# Side-chain replacements in a minibinder for an XRE-family regulator

The target is a putative XRE-family transcriptional regulator from Actinomycetes.

Target sequence: MADSDGGMPDLAERLDHLFRTVPRPGGRGLWSNEQASVELARQGTPMSAAYLSQLRNGKRDNPSARHLNALASLFAVPISYFFDSDTADKINNDLRLLSAIRDSDVQAIALRAHGLSPDGLASVKGIIDHIRKVEQLPDEGDPTDDVDQDPPSRPE

Starting binder sequence: PSEEEKERLIKLQERFFQLIYDKFMDRWREIAAEHSSEDEGSYEDKRRRLVEEIIENLEAGISFSEEIIELLKQQ

Backbone model:
Amino acid sequence: MADSDGGMPDLAERLDHLFRTVPRPGGRGLWSNEQASVELARQGTPMSAAYLSQLRNGKRDNPSARHLNALASLFAVPISYFFDSDTADKINNDLRLLSAIRDSDVQAIALRAHGLSPDGLASVKGIIDHIRKVEQLPDEGDPTDDVDQDPPSRPE
Amino acid sequence: PSEEEKERLIKLQERFFQLIYDKFMDRWREIAAEHSSEDEGSYEDKRRRLVEEIIENLEAGISFSEEIIELLKQQ
């Protein structure tokens, strides 16, 4: 079934990815379709859970500009996330880092069981290395006037 | 270190990563809200600075956690 060629062919995939990766405010887990529907209605742009499901599975692929702006706001991403692949890649890397921090926080409990937590730390290190490469961020601290400021006393 | 000191160090490590996570989410949402009132260049600059800052904090936290693991293994 050829739905509009002028649509956003990656919309379903990108929206579903946001549902699977961006936590609700307050760190209380991910959005269900019903939770998102309630919050969107509260914010003034009602969208039913069924409509959200249809967008996520590609049965609908042409939301109004108002609906798309509301979704971008809900997930705290720029609207260009849905359209521009370079923007989407950068945001997805941010979301990988977020997930790794969340997963490492869970594995911190395993640190108490002696030697179980290093896998989570290694995963975070790998994601950091990837992001620095993609963003062309410095791998080492930049030289500054402050590079040789206080040599701190060692904590015991 | 005593068992009590080990427990306190583990709790500090847990709190440190929780604070980094909370700071990331708060500021990430803040930057998104500012984007609706500013241009795309401003969003990208703020996003990049946040990522750099969080990475620096995470690297400090990883180093601290590695010290904790080393102390635990010396028992």

All structures and binding effects described here come from prediction rather than measurement.

## Round 1: Met25→Phe, Arg29→Leu, Ser36→Arg

With these three replacements in its first helix, the binder is predicted to bind far worse. Originally, Met25 lies against target Pro23 and Leu98, Arg29 rests on target Pro25 and hydrogen-bonds to the neighboring backbone, and Ser36 has no steady partner. The variant cannot be placed reliably, so its contacts are unknown. The starting design remains the parent sequence.

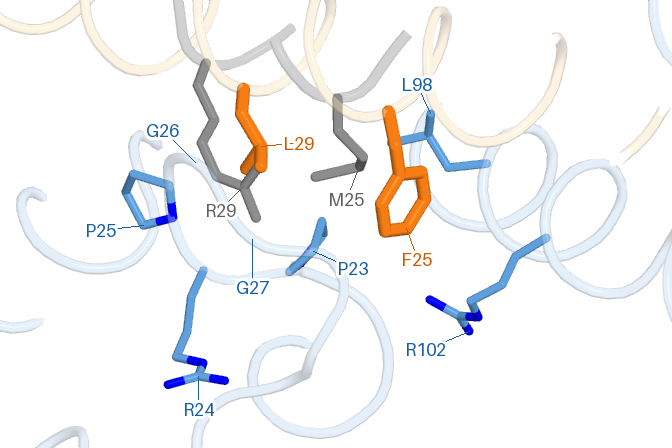
Arg29→Leu and Met25→Phe near target Pro23, Arg24, Pro25 and Leu98, with old side chains gray, new ones orange and target residues blue. Dashes in these pictures mark polar contacts in a single prediction; the text counts only contacts that most of the models share.

## Round 2: Ser65→Thr, Glu70→Arg

The modelled interface deteriorates sharply with this second-helix pair, which is dropped. Ser65 touches target Leu121, whereas Thr65 does not, and position 70 has no steady contact with either charge. The binder shifts, gaining contacts at target Ala76, Pro78 and Ile91 but losing those of its Glu7 and Ile10 around target Leu111 and Arg112. Threonine's extra methyl group may fit poorly here.

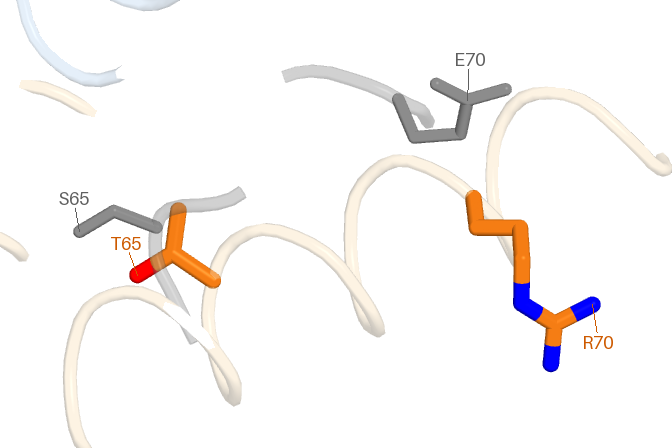
Ser65→Thr and Glu70→Arg, with the old binder laid onto the new pose and no target residue near enough to draw.

## Round 3: Ala32→Met, Arg47→Ser, Glu52→Arg

This variant is a much poorer predicted binder and is discarded. In the parent sequence, Ala32 meets target Ala76, Glu52 touches target Leu137, and Arg47 forms salt bridges with target Asp94 and Glu135. No dependable pose emerges. Serine cannot supply those bridges, and methionine may crowd a spot that alanine fills, though neither effect is tested alone.

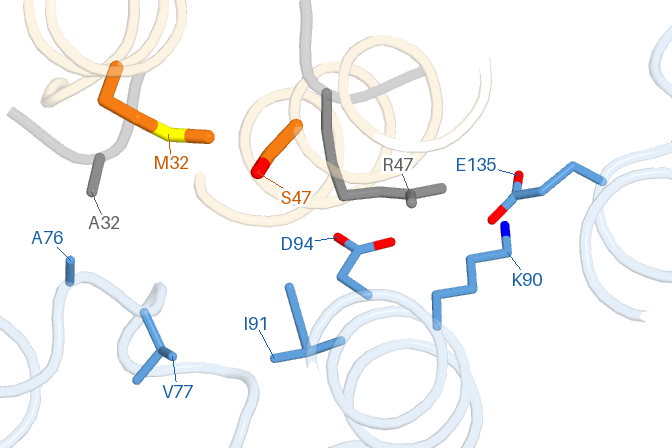
Arg47→Ser and Ala32→Met, laid onto the earlier pose near target Ala76, Lys90, Asp94 and Glu135.

## Round 4: Ile10→Val, Asp39→Ser, Glu44→Asp

Together these replacements are expected to hurt binding, and the parent sequence stays. Val10 keeps isoleucine's contact with target Leu111 but not with Arg112, which also loses its salt bridges to binder Glu7 and Glu14. Asp44 only grazes target Lys90, where the longer glutamate forms a salt bridge. Loop position 39 has no steady partner either way. A few new packing contacts appear, apparently too little to offset the lost charge pairs.

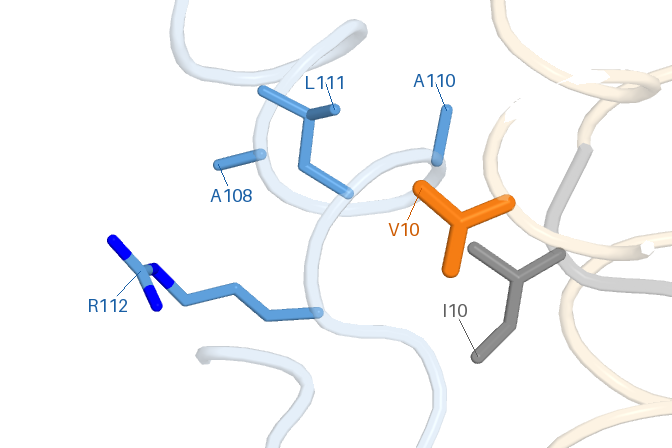
Ile10→Val beside target Ala108, Ala110, Leu111 and Arg112.

## Round 5: Arg29→Leu, Ser36→Arg

The modelled interface improves with this pair, which joins the parent sequence. Leu29 gives up arginine's hydrogen bonds to the backbone of target Pro23 and Arg24 but still rests on Pro25, whose nonpolar ring suits leucine. Arg36 reaches target Ser73, a contact serine lacks, while binder Leu72 loses touch with target Leu111. Either replacement could account for the gain.

Round 1 differs from this design only by Met25→Phe, which therefore accounts for the large predicted loss there. A rigid ring probably fits against target Pro23 and Leu98 less well than flexible methionine.

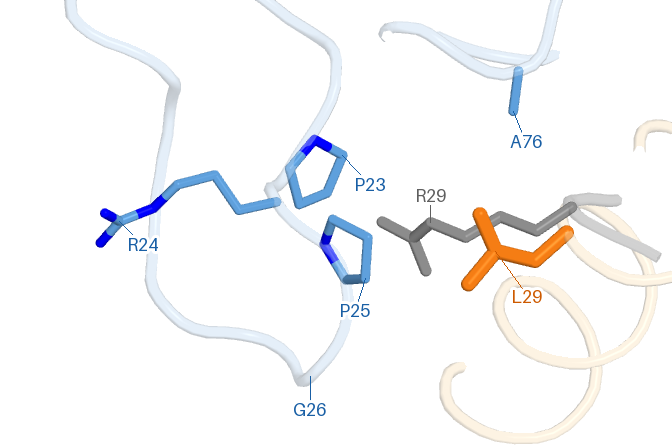
Arg29→Leu beside target Pro23, Arg24, Pro25 and Gly26.

## Round 6: Lys23→Glu, Trp28→Phe, His35→Tyr

By the score, this first-helix variant is far inferior, and it is set aside. Binder Lys23 has no steady partner and His35 only brushes target Pro78, but Trp28 sits against target Ile91, Asp94 and Leu95 and hydrogen-bonds to the backbone of Ala76. The variant's position is uncertain. Phenylalanine is smaller and lacks the indole NH, making it the likeliest cause.

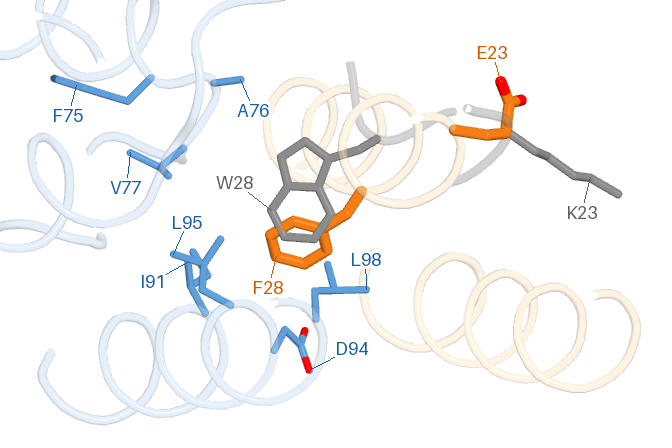
Trp28→Phe and Lys23→Glu near target Ala76, Ile91, Asp94 and Leu95.

## Round 7: Ser65→Thr, Ile69→Leu

These chemically conservative replacements are predicted to bind much worse and are not kept. In the parent sequence, Ser65 contacts target Leu121 and Ile69 contacts target Leu111. No trustworthy pose remains for comparison. Both replacements alter side-chain branching, so this part of the second helix may be sensitive to shape.

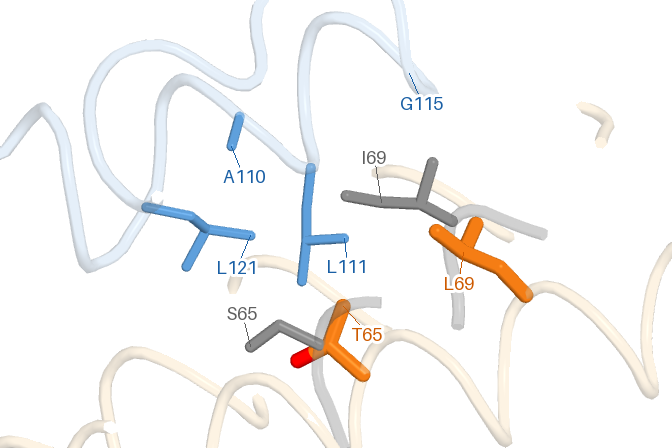
Ile69→Leu and Ser65→Thr, laid onto the earlier pose near target Leu111 and Leu121.

## Round 8: Phe24→Leu, Ser65→Gly

Predicted binding falls steeply, so the parent sequence is unchanged. Phe24 spans target Asp94, Leu97, Leu98 and Ile101, while Leu24 only skims the last two. Gly65 loses serine's contact with target Leu121. The binder shifts: its Ile54 now meets target Leu97 and Leu98, but Trp28 loses its hydrogen bond and Ile55 leaves target Ile131. The smaller residues probably underfill the interface, and glycine may also loosen the helix.

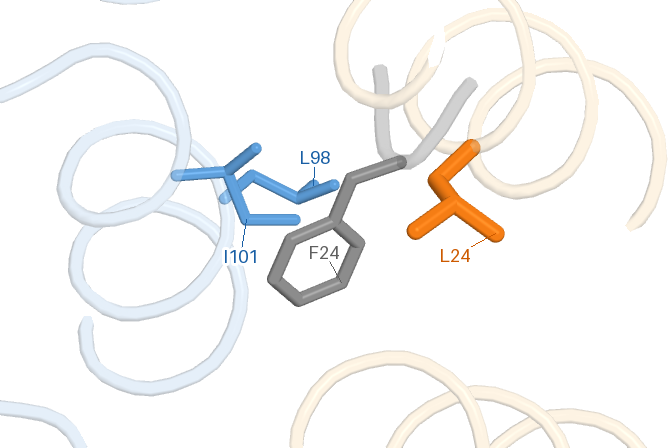
Phe24→Leu near target Leu98 and Ile101, with the old binder laid onto the new pose.

## Round 9: Tyr21→His, Trp28→Phe

Exchanging these two aromatic residues is expected to hurt greatly, and neither replacement is retained. Tyr21 covers target Leu98, Ile101 and Arg102, a largely nonpolar patch for which histidine is smaller and more polar. Phe28 again removes the group that could bond to the backbone of target Ala76. Without a credible pose, these explanations remain inferences.

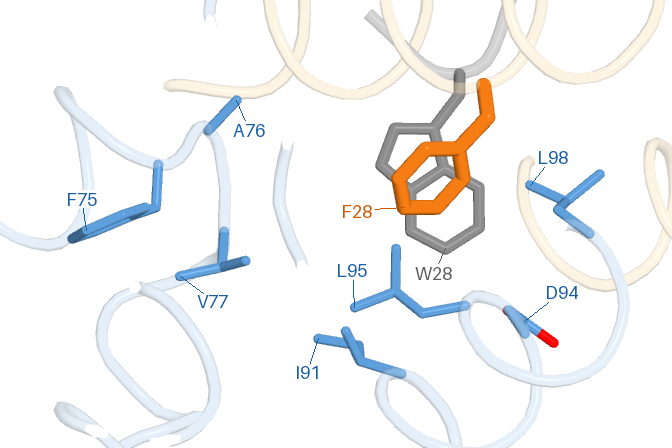
Trp28→Phe near target Ala76, Val77, Ile91 and Leu95.

## Round 10: Met25→Phe, Trp28→Phe, His35→Tyr

The result is a far poorer predicted binder, which is rejected. Met25 and Trp28 lie one helical turn apart and together cover target Pro23, Ile91, Asp94, Leu95 and Leu98, while His35 hardly reaches target Pro78. The model finds no settled placement. Phe25 could be enough to explain this, leaving the other two effects unresolved.

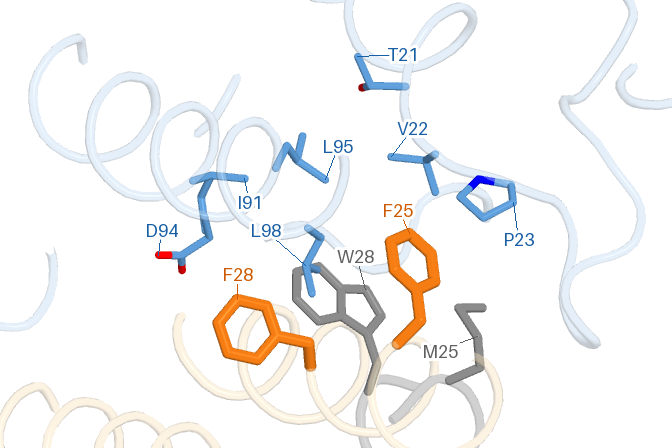
Trp28→Phe and Met25→Phe near target Pro23, Ile91, Leu95 and Leu98.

## Round 11: Val51→Ala, Glu66→Gln

This second-helix pair is markedly inferior by the score and goes no further. Val51 makes only glancing contact with target Asp94, Ile131 and Leu137, whereas Glu66 forms a salt bridge with target Lys125. The variant has no reliable pose. Neutral glutamine cannot preserve the charge pair, although the loss of valine's bulk may matter too.

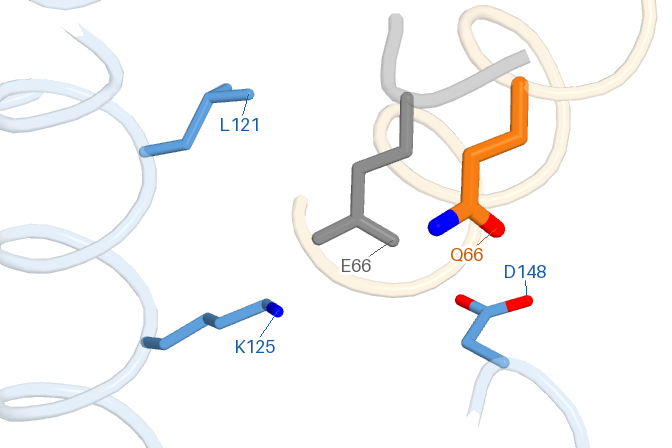
Glu66→Gln, laid onto the earlier pose near target Leu121, Lys125 and Asp148.

## Round 12: Tyr21→Lys, Glu59→Leu

The modelled interface deteriorates severely, and the parent sequence stands. Lys21 would substitute a positive chain for the ring lying on target Leu98, Ile101 and Arg102. Leu59 would remove a salt bridge to target Arg132, though also a possible repulsion from target Glu140. With the binder's placement unresolved, either replacement could be responsible.

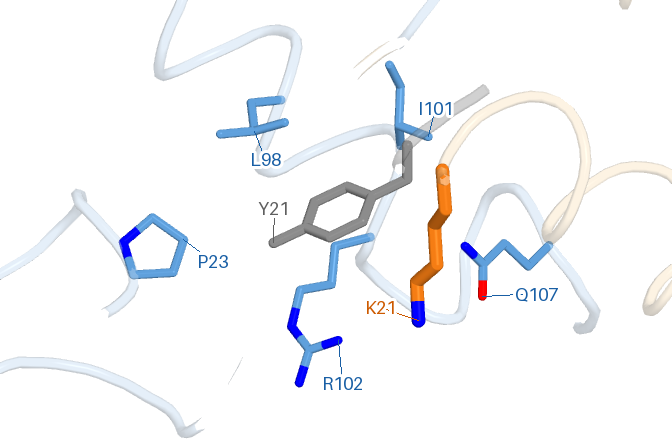
Tyr21→Lys, laid onto the earlier pose near target Leu98, Ile101 and Arg102.

## Round 13: Phe24→Met, Arg36→Tyr

With these replacements the design is predicted to bind far worse, so both are dropped. The parent sequence has Phe24 on the target patch around Leu97, Leu98 and Ile101, and Arg36 on target Ser73. No convincing complex is modelled. Methionine, like leucine, is nonpolar but lacks a flat ring, which suggests that shape matters at position 24, although Tyr36 may contribute.

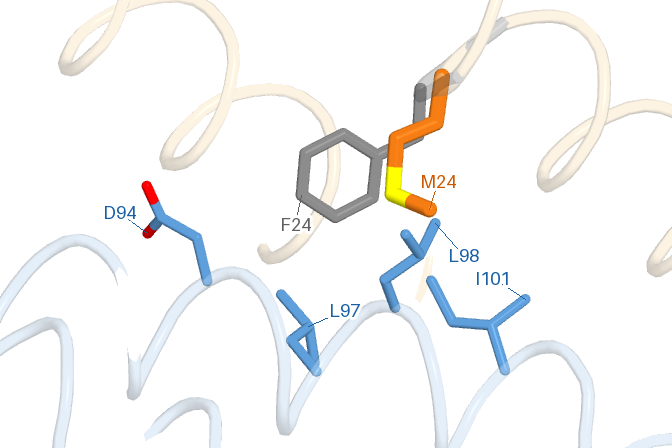
Phe24→Met, laid onto the earlier pose near target Asp94, Leu97, Leu98 and Ile101.

## Round 14: Met25→Phe, Trp28→Phe, Ser65→Thr

A large drop in predicted binding follows, and the combination is abandoned. It disturbs both helices, at the Met25 and Trp28 contacts around target Leu95 and Leu98 and at the Ser65 contact with target Leu121. The pose is indeterminate, and with Phe25 present the result says little new about the other two.

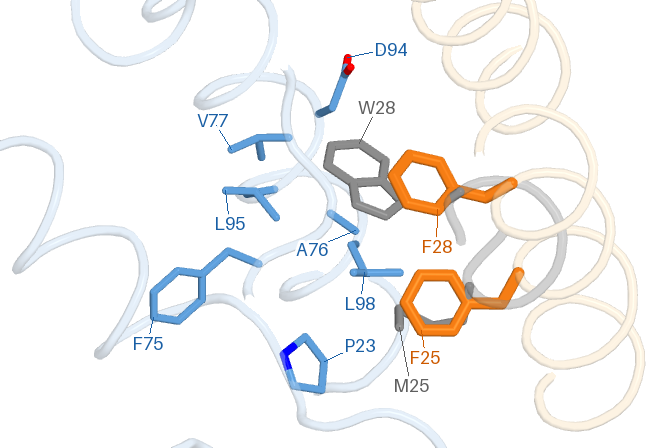
Trp28→Phe and Met25→Phe, laid onto the earlier pose near target Pro23, Ala76, Leu95 and Leu98.

## Round 15: Gln13→Ile, Glu52→Tyr

This pair is expected to hurt binding badly and is not adopted. Gln13 hydrogen-bonds to the backbone of target Val106, which isoleucine's side chain cannot do. Glu52 only brushes target Leu137 and Pro138, so its contacts say little about tyrosine's effect. The variant lacks a believable pose, and the missing hydrogen bond is just one possible reason.

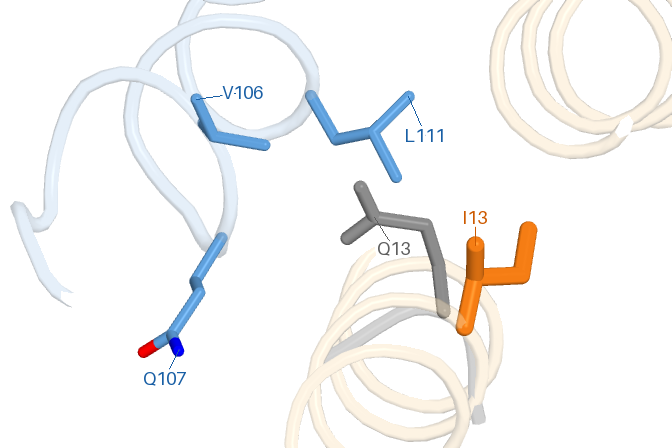
Gln13→Ile, laid onto the earlier pose near target Val106, Gln107 and Leu111.

## Round 16: Gln18→Asp, Glu52→Lys, Ser63→Ala

These replacements give a better predicted binder, which becomes the parent sequence. Gln18 has no steady partner, but Asp18 makes a salt bridge and a backbone hydrogen bond with target Arg28. Lys52 stays peripheral, just touching target Leu137, and position 63 has no lasting contact before or after. Binder Arg48 also gains a salt bridge with target Glu135. The acid paired with target Arg28 is the most visible explanation, but no variant separates the three replacements.

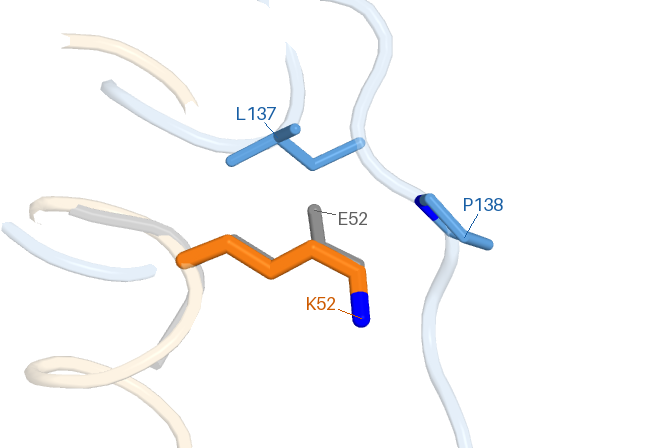
Glu52→Lys beside target Leu137 and Pro138.

## Round 17: Glu14→Arg, Tyr21→Trp

The variant is greatly inferior by the score, and the parent sequence is retained. Glu14 touches target Ala108 and pairs with Arg112, so arginine here would turn attraction into repulsion. Tyr21 now contacts target Arg28 as well as Leu98, Ile101 and Arg102, and tryptophan may be too large for that space. No firm pose is available to distinguish these possibilities.

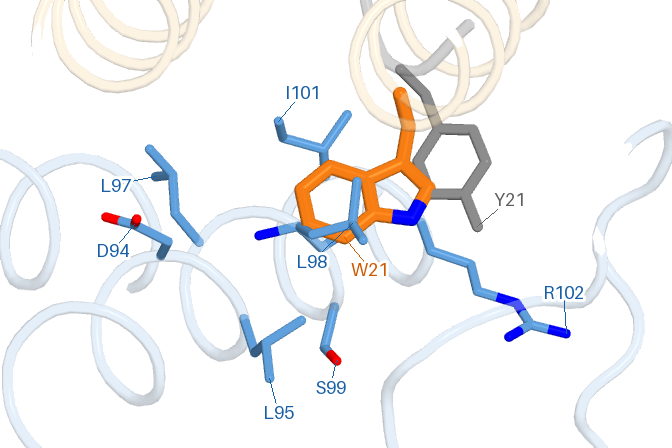
Tyr21→Trp, laid onto the earlier pose near target Leu98, Ile101 and Arg102.

## The resulting design

The best design is that of round 16, carrying Gln18→Asp, Arg29→Leu, Ser36→Arg, Glu52→Lys and Ser63→Ala. It is predicted to bind better than the starting design, and its interface is modelled with confidence.

Final binder sequence: PSEEEKERLIKLQERFFDLIYDKFMDRWLEIAAEHRSEDEGSYEDKRRRLVKEIIENLEAGIAFSEEIIELLKQQ

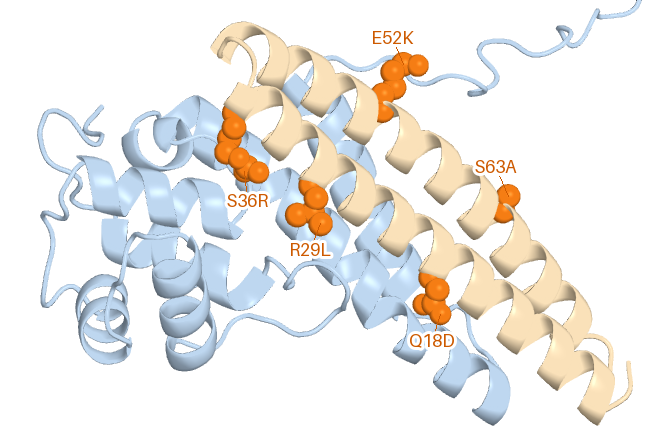
The whole final complex, with the target pale blue, the binder pale orange and side chains that differ from the start as orange spheres.

## What this target wants from a binder

The predictions favor a closely fitted nonpolar center. Binder Tyr21, Phe24, Met25 and Trp28 cover the target surface from Ile91 to Arg102, with Trp28 also bonding to the backbone of Ala76. On the second helix, Tyr43 meets target Pro78 and Ile91, while aliphatic Ile55, Leu58 and Ile62 cover target Leu97, Ile101, Val124, Ile128 and Ile131. Binder Ile10 and Ile69 share target Leu111, and small Ala32 and Ser65 fit against target Ala76 and Leu121.

Around this center, the models favor complementary charges. Binder acids at 7 and 14 pair with target Arg112, at 18 and 22 with Arg28, at 44 with Lys90, at 59 with Arg132 and at 66 with Lys125. Binder Arg47 pairs with target Asp94, and both Arg47 and Arg48 with target Glu135. The predicted gains come from changes around the margins, in designs that add leucine against target Pro25, arginine reaching Ser73 and aspartate facing Arg28.

The clearest thing to avoid is phenylalanine at binder position 25. Every variant altering Tyr21, Phe24, Trp28 or Ser65 is also predicted to bind far worse, and those that shorten, neutralize or reverse a salt-bridging residue lose ground too. Those replacements always come with others, so their individual costs remain uncertain.